Client: Which surface of the target does this nanobody cover?

Consultant: A largely helical, leucine-rich face of a DUF5615 domain-containing protein from Mucilaginibacter, bordered by loop residues and by polar and charged side chains. The structures are computed, and every change in binding reflects how a prediction rates that variant's interface, with nothing measured.

Client: The target sequence is MKILLDQNISFRVVALLSGLYETIDHVKSLGLTDASDQTIWDYALVNSYTVITFDSDFIDLATLKGTPPKIIWLRFGNSSNLKIANKLLLNADLIRNFITNEDSGIGFLVID

The starting nanobody is EVQLVESGGGLVQPGGSLRLSCAASGFTPDFYIDGWFRQAPGQEREFVAAIDNYGDATDYSDSAEGRFTISRDNAKNTVYLQMNSLKPEDTGVYFCARMDYSPERGGQEVWGQGTQVTVSS

Predicted complex (target, then binder):
Amino acid sequence: MKILLDQNISFRVVALLSGLYETIDHVKSLGLTDASDQTIWDYALVNSYTVITFDSDFIDLATLKGTPPKIIWLRFGNSSNLKIANKLLLNADLIRNFITNEDSGIGFLVID
Amino acid sequence: EVQLVESGGGLVQPGGSLRLSCAASGFTPDFYIDGWFRQAPGQEREFVAAIDNYGDATDYSDSAEGRFTISRDNAKNTVYLQMNSLKPEDTGVYFCARMDYSPERGGQEVWGQGTQVTVSS
Repeated sequence: MKILLDQNISFRVVALLSGLYETIDHVKSLGLTDASDQTIWDYALVNSYTVITFDSDFIDLATLKGTPPKIIWLRFGNSSNLKIANKLLLNADLIRNFITNEDSGIGFLVID
Repeated sequence: EVQLVESGGGLVQPGGSLRLSCAASGFTPDFYIDGWFRQAPGQEREFVAAIDNYGDATDYSDSAEGRFTISRDNAKNTVYLQMNSLKPEDTGVYFCARMDYSPERGGQEVWGQGTQVTVSS
């Protein structure tokens, strides 16, 4: 399972979470920093990433285009890198279950 | 169960230095992030610094960057905060925290008791 952090989450969160998730990447490391949401969506689809973002526009895309890719929407607001990392760590089982559950048809998960 | 105990706080003059320690004991999780937070009276607890379980990745608040260094000694299961160039604004109770994960326990958040740091002339 592969996780892609959107631009609105600092690249430093990747470093703090290395080892928790099998693959975690950031749009910056993939050359996608200036890419449109549609481009990031298409990249995630082709490369089997789940996208984690604060941006509700990805939920709009999920609603319009369906799943995959799966989207994790962070609604708790912008926070320090540690607070973001902690939310992802404390919800690791929920996130893993969401990503690996291919039978549900559910395309997005909200983390408050 | 993980337990965290801070030490090293004290009274220091502006411009001085302190080294805080956070000793961890008990359950050893598969993954964890350690951090330091501080709280002045009447204020919310604020982030100071974070370090991964290998010591490879660190992060700092704007107020800590350049003056504070977080580090760890895994042989002693201890995290440190070296605080240099201390200012009166750094006064507060400093807490260490561990956010850990294991398949058996899920995600857990553990806090120490805090150690007082007072920067005063």

Numbering runs sequentially along each chain, without an antibody scheme. The first design makes p.Asp52Ile and p.Met99His in the binder. Asp52 in CDR2 grazes target Ala15 and Leu16, while Met99 in CDR3 rests against target Asn86. What happens?

Consultant: The pair is predicted to weaken binding greatly, so the start remains the incumbent, meaning the best design so far and the base for further edits. No reliable bound arrangement emerges, and neither edit can be singled out.

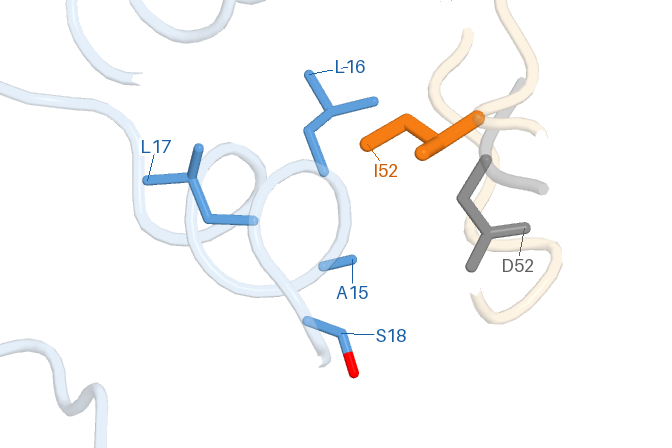
The p.Asp52Ile site beside target Ala15, Leu16, Leu17 and Ser18, with the old side chain gray, the new one orange and target residues blue. Dashes in these pictures mark polar contacts in a single prediction; some don't hold up in repeat predictions, and the text doesn't count them.

Client: What about p.Asp100Glu with p.Tyr101Arg, in CDR3? Asp100 only brushes target Leu89. Tyr101 lies against target Leu20, Leu89, Ala92 and Asp93, and hydrogen-bonds to Asp93 and Arg96.

Consultant: Predicted binding is essentially unchanged, and the incumbent stays. Glu100 remains peripheral. Arg101 keeps the Leu89 and Ala92 contacts and forms a salt bridge with Asp93, but loses Leu20 and brings its positive charge near Arg96. Binder Ile33 also loses target Leu89. The gains and costs may cancel.

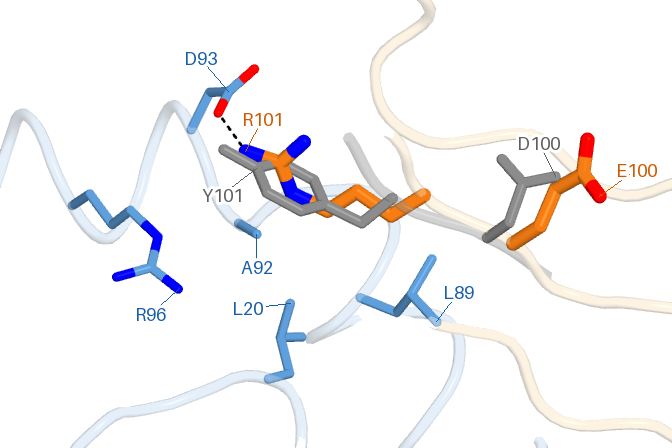
Edits p.Tyr101Arg and p.Asp100Glu with target Leu20, Leu89, Ala92, Asp93 and Arg96.

Client: And p.Asp59Ser with p.Asp100Asn? Asp59 in CDR2 touches and hydrogen-bonds to target Asn81, while Asp100 sits at the fringe of target Leu89.

Consultant: The predicted effect is strongly negative, and the nanobody cannot be placed with confidence. Serine may be too short to hold Asn81, though the design also removes two negative charges at once.

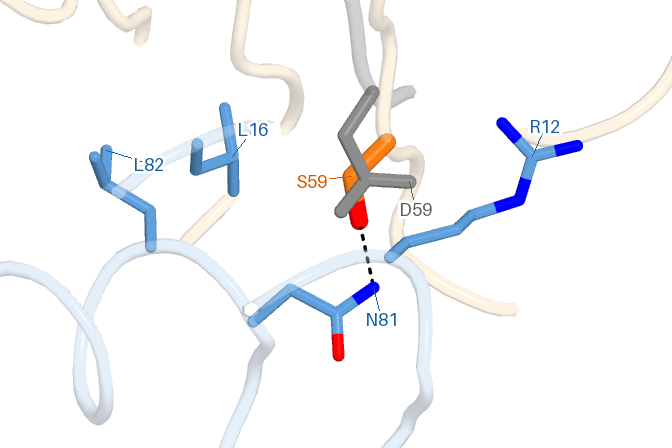
The p.Asp59Ser site with target Arg12, Leu16, Asn81 and Leu82.

Client: How does p.Asp52Ser do alone? That aspartate makes only glancing contact with target Ala15 and Leu16.

Consultant: It is predicted to strengthen binding greatly, and this design becomes the incumbent. Ser52 settles against Leu16, and binder Tyr54 gains contact with target Ser18 and Gly19. A small, neutral side chain probably suits this nonpolar spot better than a carboxylate, which is costly to pull out of water.

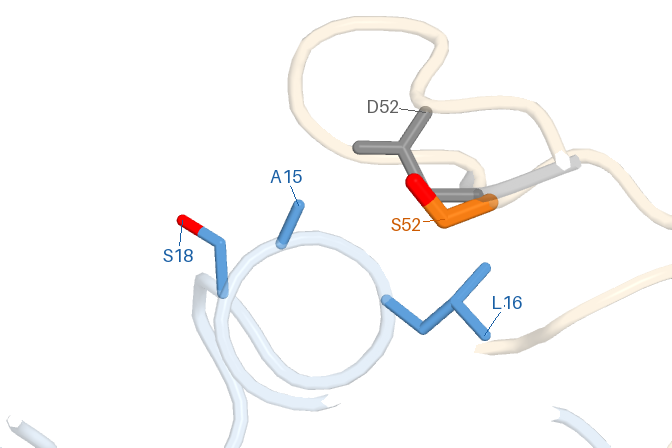
The p.Asp52Ser site beside target Ala15, Leu16 and Ser18.

Client: Take p.Phe31Gln with p.Gly106Ala. Phe31 in CDR1 sits among target Leu17, Gly19, Leu20 and Leu89, and Gly106 in CDR3 skims target Asp93.

Consultant: Predicted binding is far weaker, with no dependable placement on the target. A polar amide is probably a poor substitute for an aromatic ring among leucines, but the alanine could contribute too.

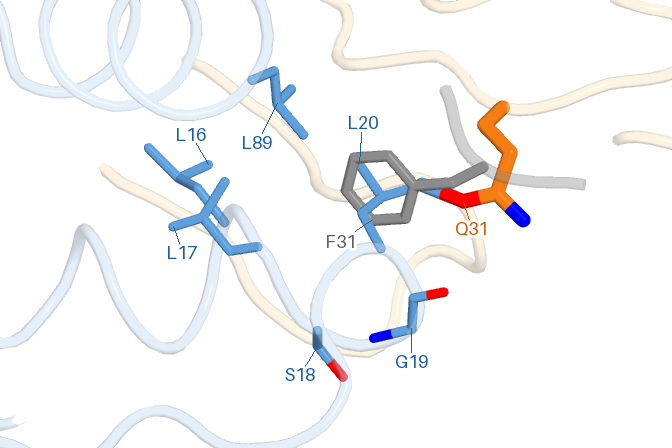
The p.Phe31Gln site with target Leu16 through Leu20 and Leu89.

Client: What comes of p.Tyr54His with p.Asp100Phe? Tyr54 in CDR2 now lies on target Ser18 and Gly19, and Asp100 hardly reaches target Leu89.

Consultant: The predicted effect is positive, and both edits join Ser52 in the incumbent. His54 keeps the Gly19 contact, while Phe100 is as marginal to Leu89 as the aspartate. The contacts do not explain the gain or show which edit supplies it.

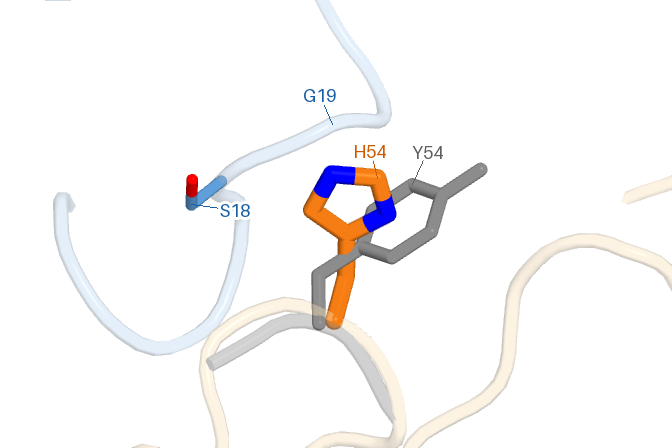
The p.Tyr54His site beside target Ser18 and Gly19.

Client: Next is p.Thr58Ile with p.Tyr101Val. Thr58 in CDR2 brushes target Arg12. Tyr101 spans target Leu20, Leu89, Ala92, Asp93 and Arg96, hydrogen-bonding to the last two.

Consultant: This is predicted to weaken binding sharply. Val101 reaches only Leu89, and Ile58 has no stable partner. Binder Ala57 and Met99 pick up target Leu16 and Leu89, respectively, without making up the difference. Losing tyrosine's reach and hydrogen bonds is the likely cost, though that edit is not isolated.

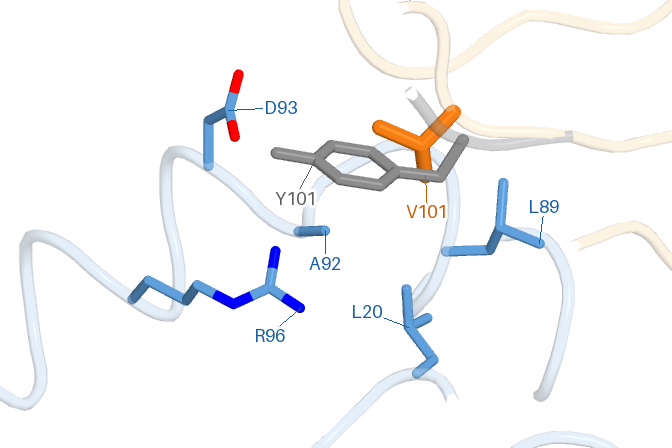
The p.Tyr101Val site with target Leu20, Leu89, Ala92, Asp93 and Arg96.

Client: And p.His54Asn with p.Tyr101Phe? His54 rests on target Gly19, and Tyr101 has those same contacts and hydrogen bonds.

Consultant: The predicted effect is negative. Phe101 covers the same target residues but cannot hydrogen-bond to Asp93 or Arg96, which suggests that the hydroxyl is useful. However, Asn54 has no lasting contact and binder Ser52 loses target Leu16, so CDR2 may share the cost.

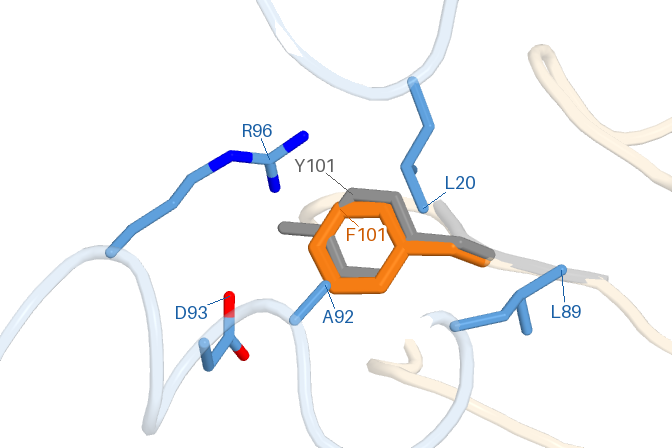
The p.Tyr101Phe site with target Leu20, Leu89, Ala92, Asp93 and Arg96.

Client: What does p.Gly106Val do by itself? The glycine only just meets target Asp93.

Consultant: It is predicted to weaken binding greatly. Val106 makes no consistent contact with the target, and so small a contact change hardly accounts for the result. CDR3 may need a backbone shape or a tight space that glycine allows and branched valine does not.

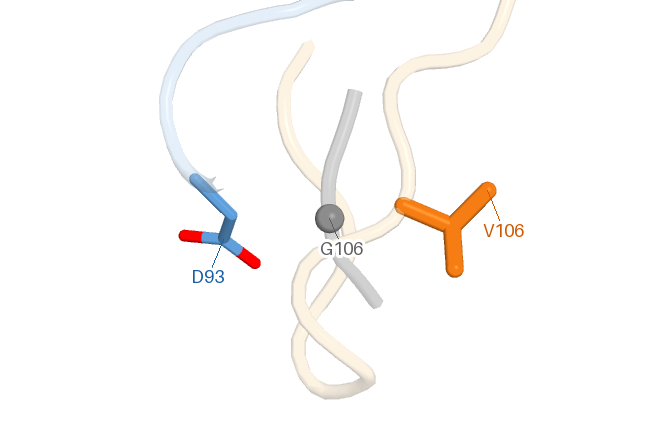
The p.Gly106Val site near target Asp93.

Client: Consider p.Asp59His with p.Phe100Val. Asp59 holds target Asn81 through contact and a hydrogen bond, and Phe100 grazes target Leu89.

Consultant: The predicted effect is large and negative. Yet His59 keeps both interactions with Asn81, and Val100 still grazes Leu89. The visible loss is between binder Ile33 and target Leu82. Aspartate's charge or size may matter beyond its hydrogen bond, but the paired edit leaves that uncertain.

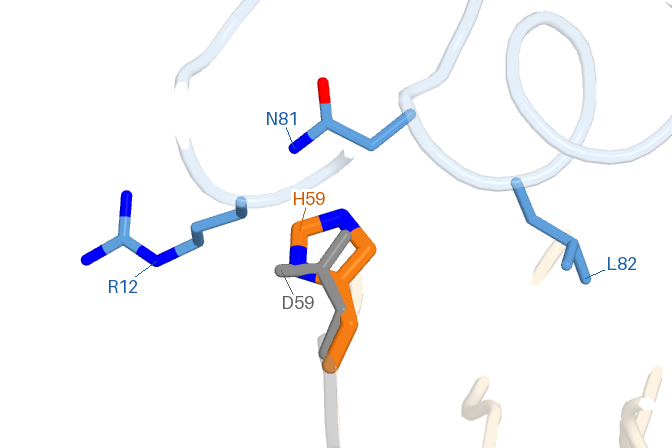
The p.Asp59His site with target Arg12, Asn81 and Leu82.

Client: How about p.Phe31Ser alone, replacing the ring that meets target Leu17, Gly19, Leu20 and Leu89?

Consultant: Binding is predicted to weaken severely, and no trustworthy complex emerges. Here the loss belongs to a single edit. The ring probably anchors CDR1 in a hydrophobic patch that small, polar serine cannot fill.

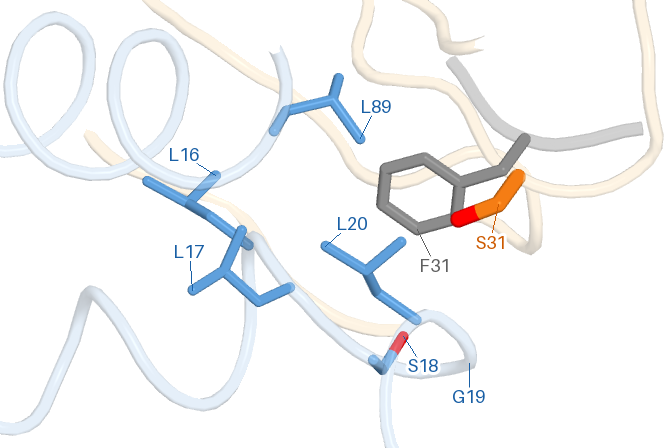
The p.Phe31Ser site with target Leu16 through Leu20 and Leu89.

Client: What of p.His54Pro with p.Phe100Gln? His54 contacts target Gly19, and Phe100 lies at the edge of target Leu89.

Consultant: Together they are predicted to strengthen binding, so the incumbent now carries Ser52, Pro54 and Gln100. Pro54 only skims target Ser18 and Gly19, and Gln100 only skims Leu89, so their contacts offer no explanation. Proline might steady the CDR2 loop, and glutamine might suit a position with little to bury, but their shares cannot be separated.

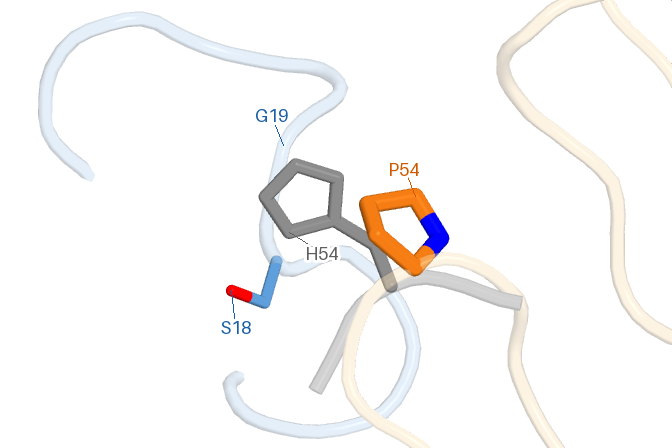
The p.His54Pro site beside target Ser18 and Gly19.

Client: Then p.Ser52Thr with p.Asn53Ser? Ser52 sits against target Leu16, while its CDR2 neighbour Asn53 has no regular partner on the target.

Consultant: That design is predicted to weaken binding. Thr52 still meets Leu16 and Ser53 stays unengaged, but binder Asp59 no longer nestles against target Asn81. Threonine's extra methyl group may shift the loop, or Asn53 may help maintain its shape.

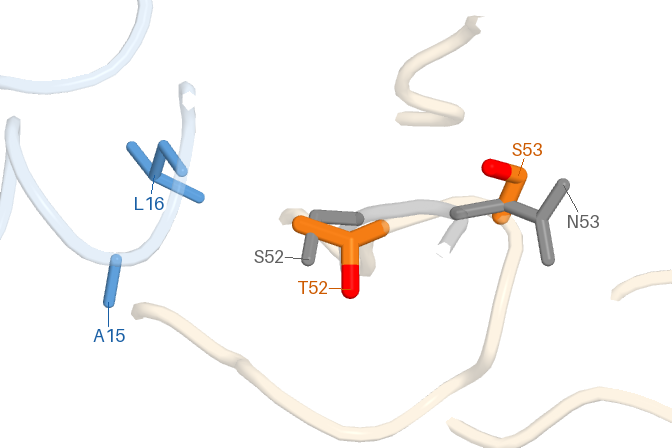
Edits p.Ser52Thr and p.Asn53Ser with target Ala15 and Leu16.

Client: And the single edit p.Phe31Asn? Phe31 still touches target Leu17, Gly19, Leu20 and Leu89.

Consultant: The predicted effect is strongly negative. Asn31 retains only Leu20. Elsewhere, binder Ile33 gains target Ala85, and binder Met99 trades target Leu82 for Leu90. As with serine, a smaller polar residue seems unable to bridge the leucines, and the interface appears to shift in response.

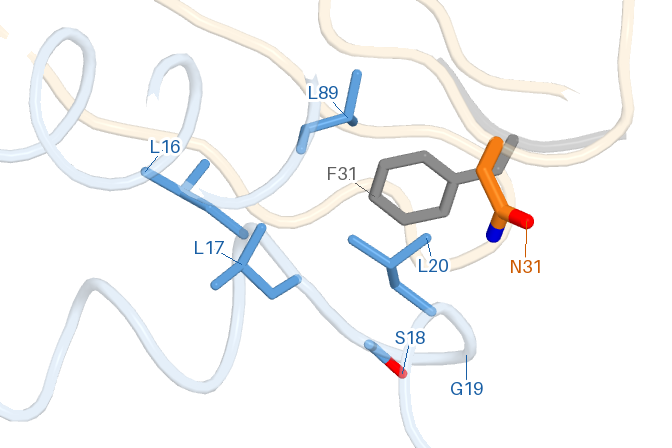
The p.Phe31Asn site with target Leu16 through Leu20 and Leu89.

Client: What follows from p.Gln108Val with p.Glu109Gln, in CDR3? Gln108 brushes target Leu89 and Leu90, and Glu109 hydrogen-bonds to target Asn86.

Consultant: Predicted binding falls steeply. Val108 has no steady partner, and Gln109 grazes Asn86 without the hydrogen bond. Binder Phe31 gains target Ser18, but binder Phe47, Asp59 and Met99 lose their close fit with target Ser80, Asn81 and Leu82, respectively. The glutamate's bond may help seat that side of the interface, although either edit could be responsible.

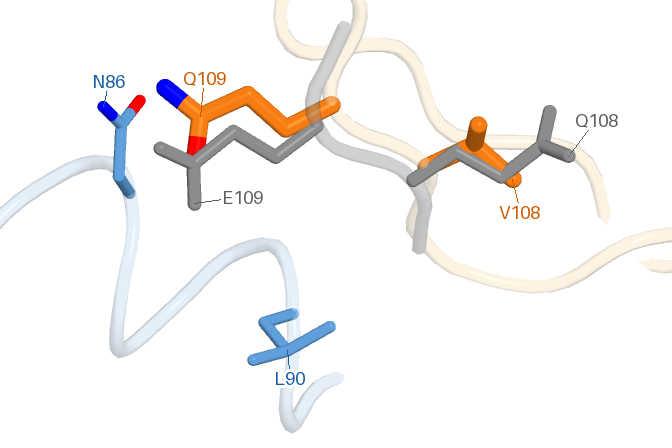
Edits p.Glu109Gln and p.Gln108Val with target Asn86 and Leu90.

Client: Suppose the design has p.Ser52Gly and p.Ser102Pro. Ser52 leans on target Leu16, and Ser102 in CDR3 makes no persistent target contact.

Consultant: It is predicted to weaken binding greatly. Gly52 scarcely reaches Leu16, and Pro102 also lacks a stable contact. Removing the serine side chain may loosen CDR2, while proline could distort the backbone next to binder Tyr101.

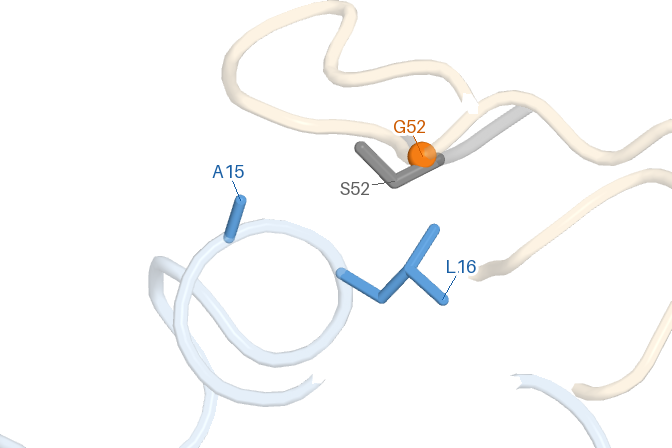
The p.Ser52Gly site beside target Ala15 and Leu16.

Client: How do p.Ala57Gly and p.Asp59Tyr fare? Ala57 in CDR2 touches target Ala15. In this incumbent, Asp59 has a salt bridge to target Arg12 as well as its contact and hydrogen bond with Asn81.

Consultant: Their predicted effect is large and negative. Gly57 only brushes target Ala15 and Leu16. Tyr59 lies against target Leu16, Asn81 and Leu82 but makes neither polar interaction. Binder Ile33 and Met99 lose Leu82, and binder Phe47 loses target Ser80. The bulky ring may displace those contacts, with the missing alanine methyl possibly adding to the loss.

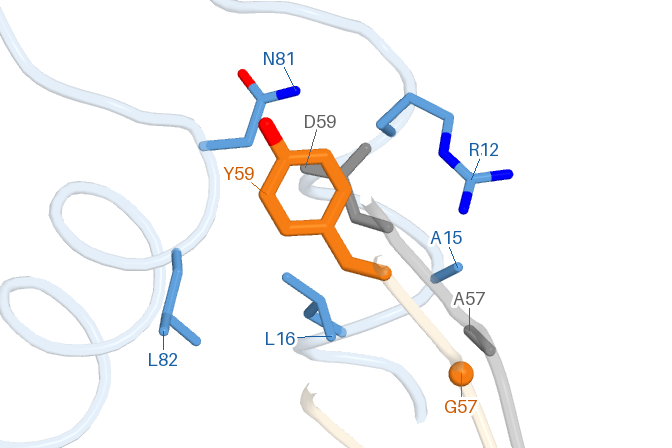
Edits p.Asp59Tyr and p.Ala57Gly with target Arg12, Ala15, Leu16, Asn81 and Leu82.

Client: What about p.Gly106Lys with p.Gly107Leu? In CDR3, Gly106 lightly touches target Asp93, and Gly107 does the same with target Leu89 and Leu90.

Consultant: The pair is predicted to weaken binding severely, leaving no credible bound position. Lysine near an aspartate and leucine near leucines look complementary, but the loop probably lacks the room or backbone freedom for them. That would fit the result for valine at binder position 106.

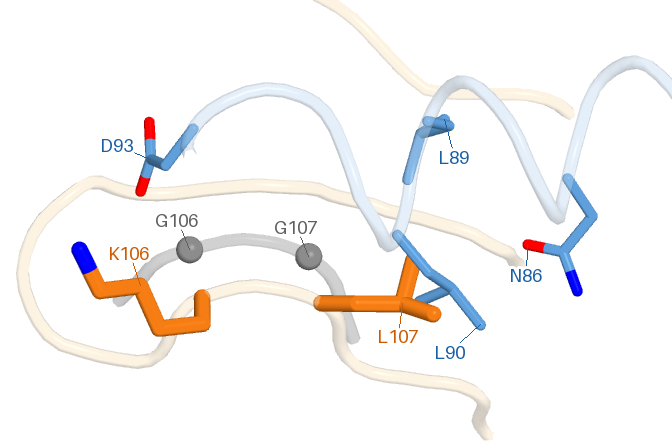
Edits p.Gly107Leu and p.Gly106Lys, laid onto the earlier design's pose, with target Asn86, Leu89, Leu90 and Asp93.

Client: Which design ranks best overall?

Consultant: The one carrying p.Asp52Ser, p.Tyr54Pro and p.Asp100Gln relative to the start. It is predicted to bind far more strongly than the starting nanobody, and its interface is modelled with confidence.

Its sequence is EVQLVESGGGLVQPGGSLRLSCAASGFTPDFYIDGWFRQAPGQEREFVAAISNPGDATDYSDSAEGRFTISRDNAKNTVYLQMNSLKPEDTGVYFCARMQYSPERGGQEVWGQGTQVTVSS

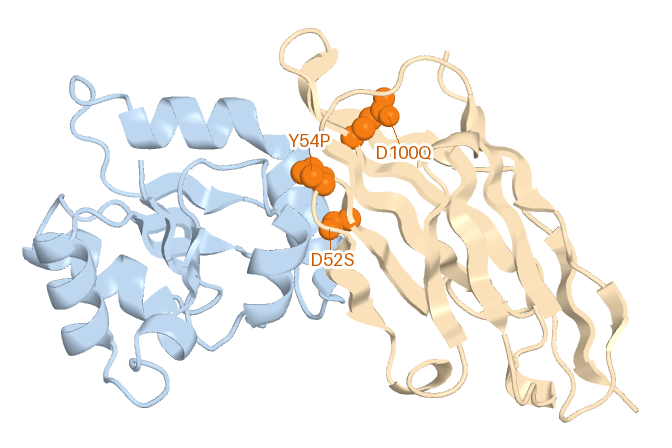
The whole final complex, with the target pale blue, the binder pale orange and side chains that differ from the start as orange spheres.

Client: So what does this target want from a binder?

Consultant: The predictions favor covering its leucines with nonpolar side chains and pairing the polar residues around them. Binder Phe31 and Tyr101 supply aromatic rings against target Leu20 and Leu89, with the tyrosine also hydrogen-bonding to Asp93 and Arg96. Arginine at 101 is tolerated in one paired design. Binder Ile33, Phe37, Phe47, Ala50 and Met99 surround target Leu82, though only Met99 is varied here. At the rim, acidic side chains are favored: binder Asp59 for target Arg12 and Asn81, and binder Glu109 for target Asn86.

Beside target Leu16, small, neutral serine at binder position 52 gives the clearest predicted gain. Pro54 and Gln100 are favored as a pair despite little direct contact. The predictions argue against polar replacements for Phe31 and bulk at Gly106. Less certainly, because the edits come in pairs, they also argue against shortening Tyr101, removing its hydroxyl, or giving up the acids at binder positions 59 and 109.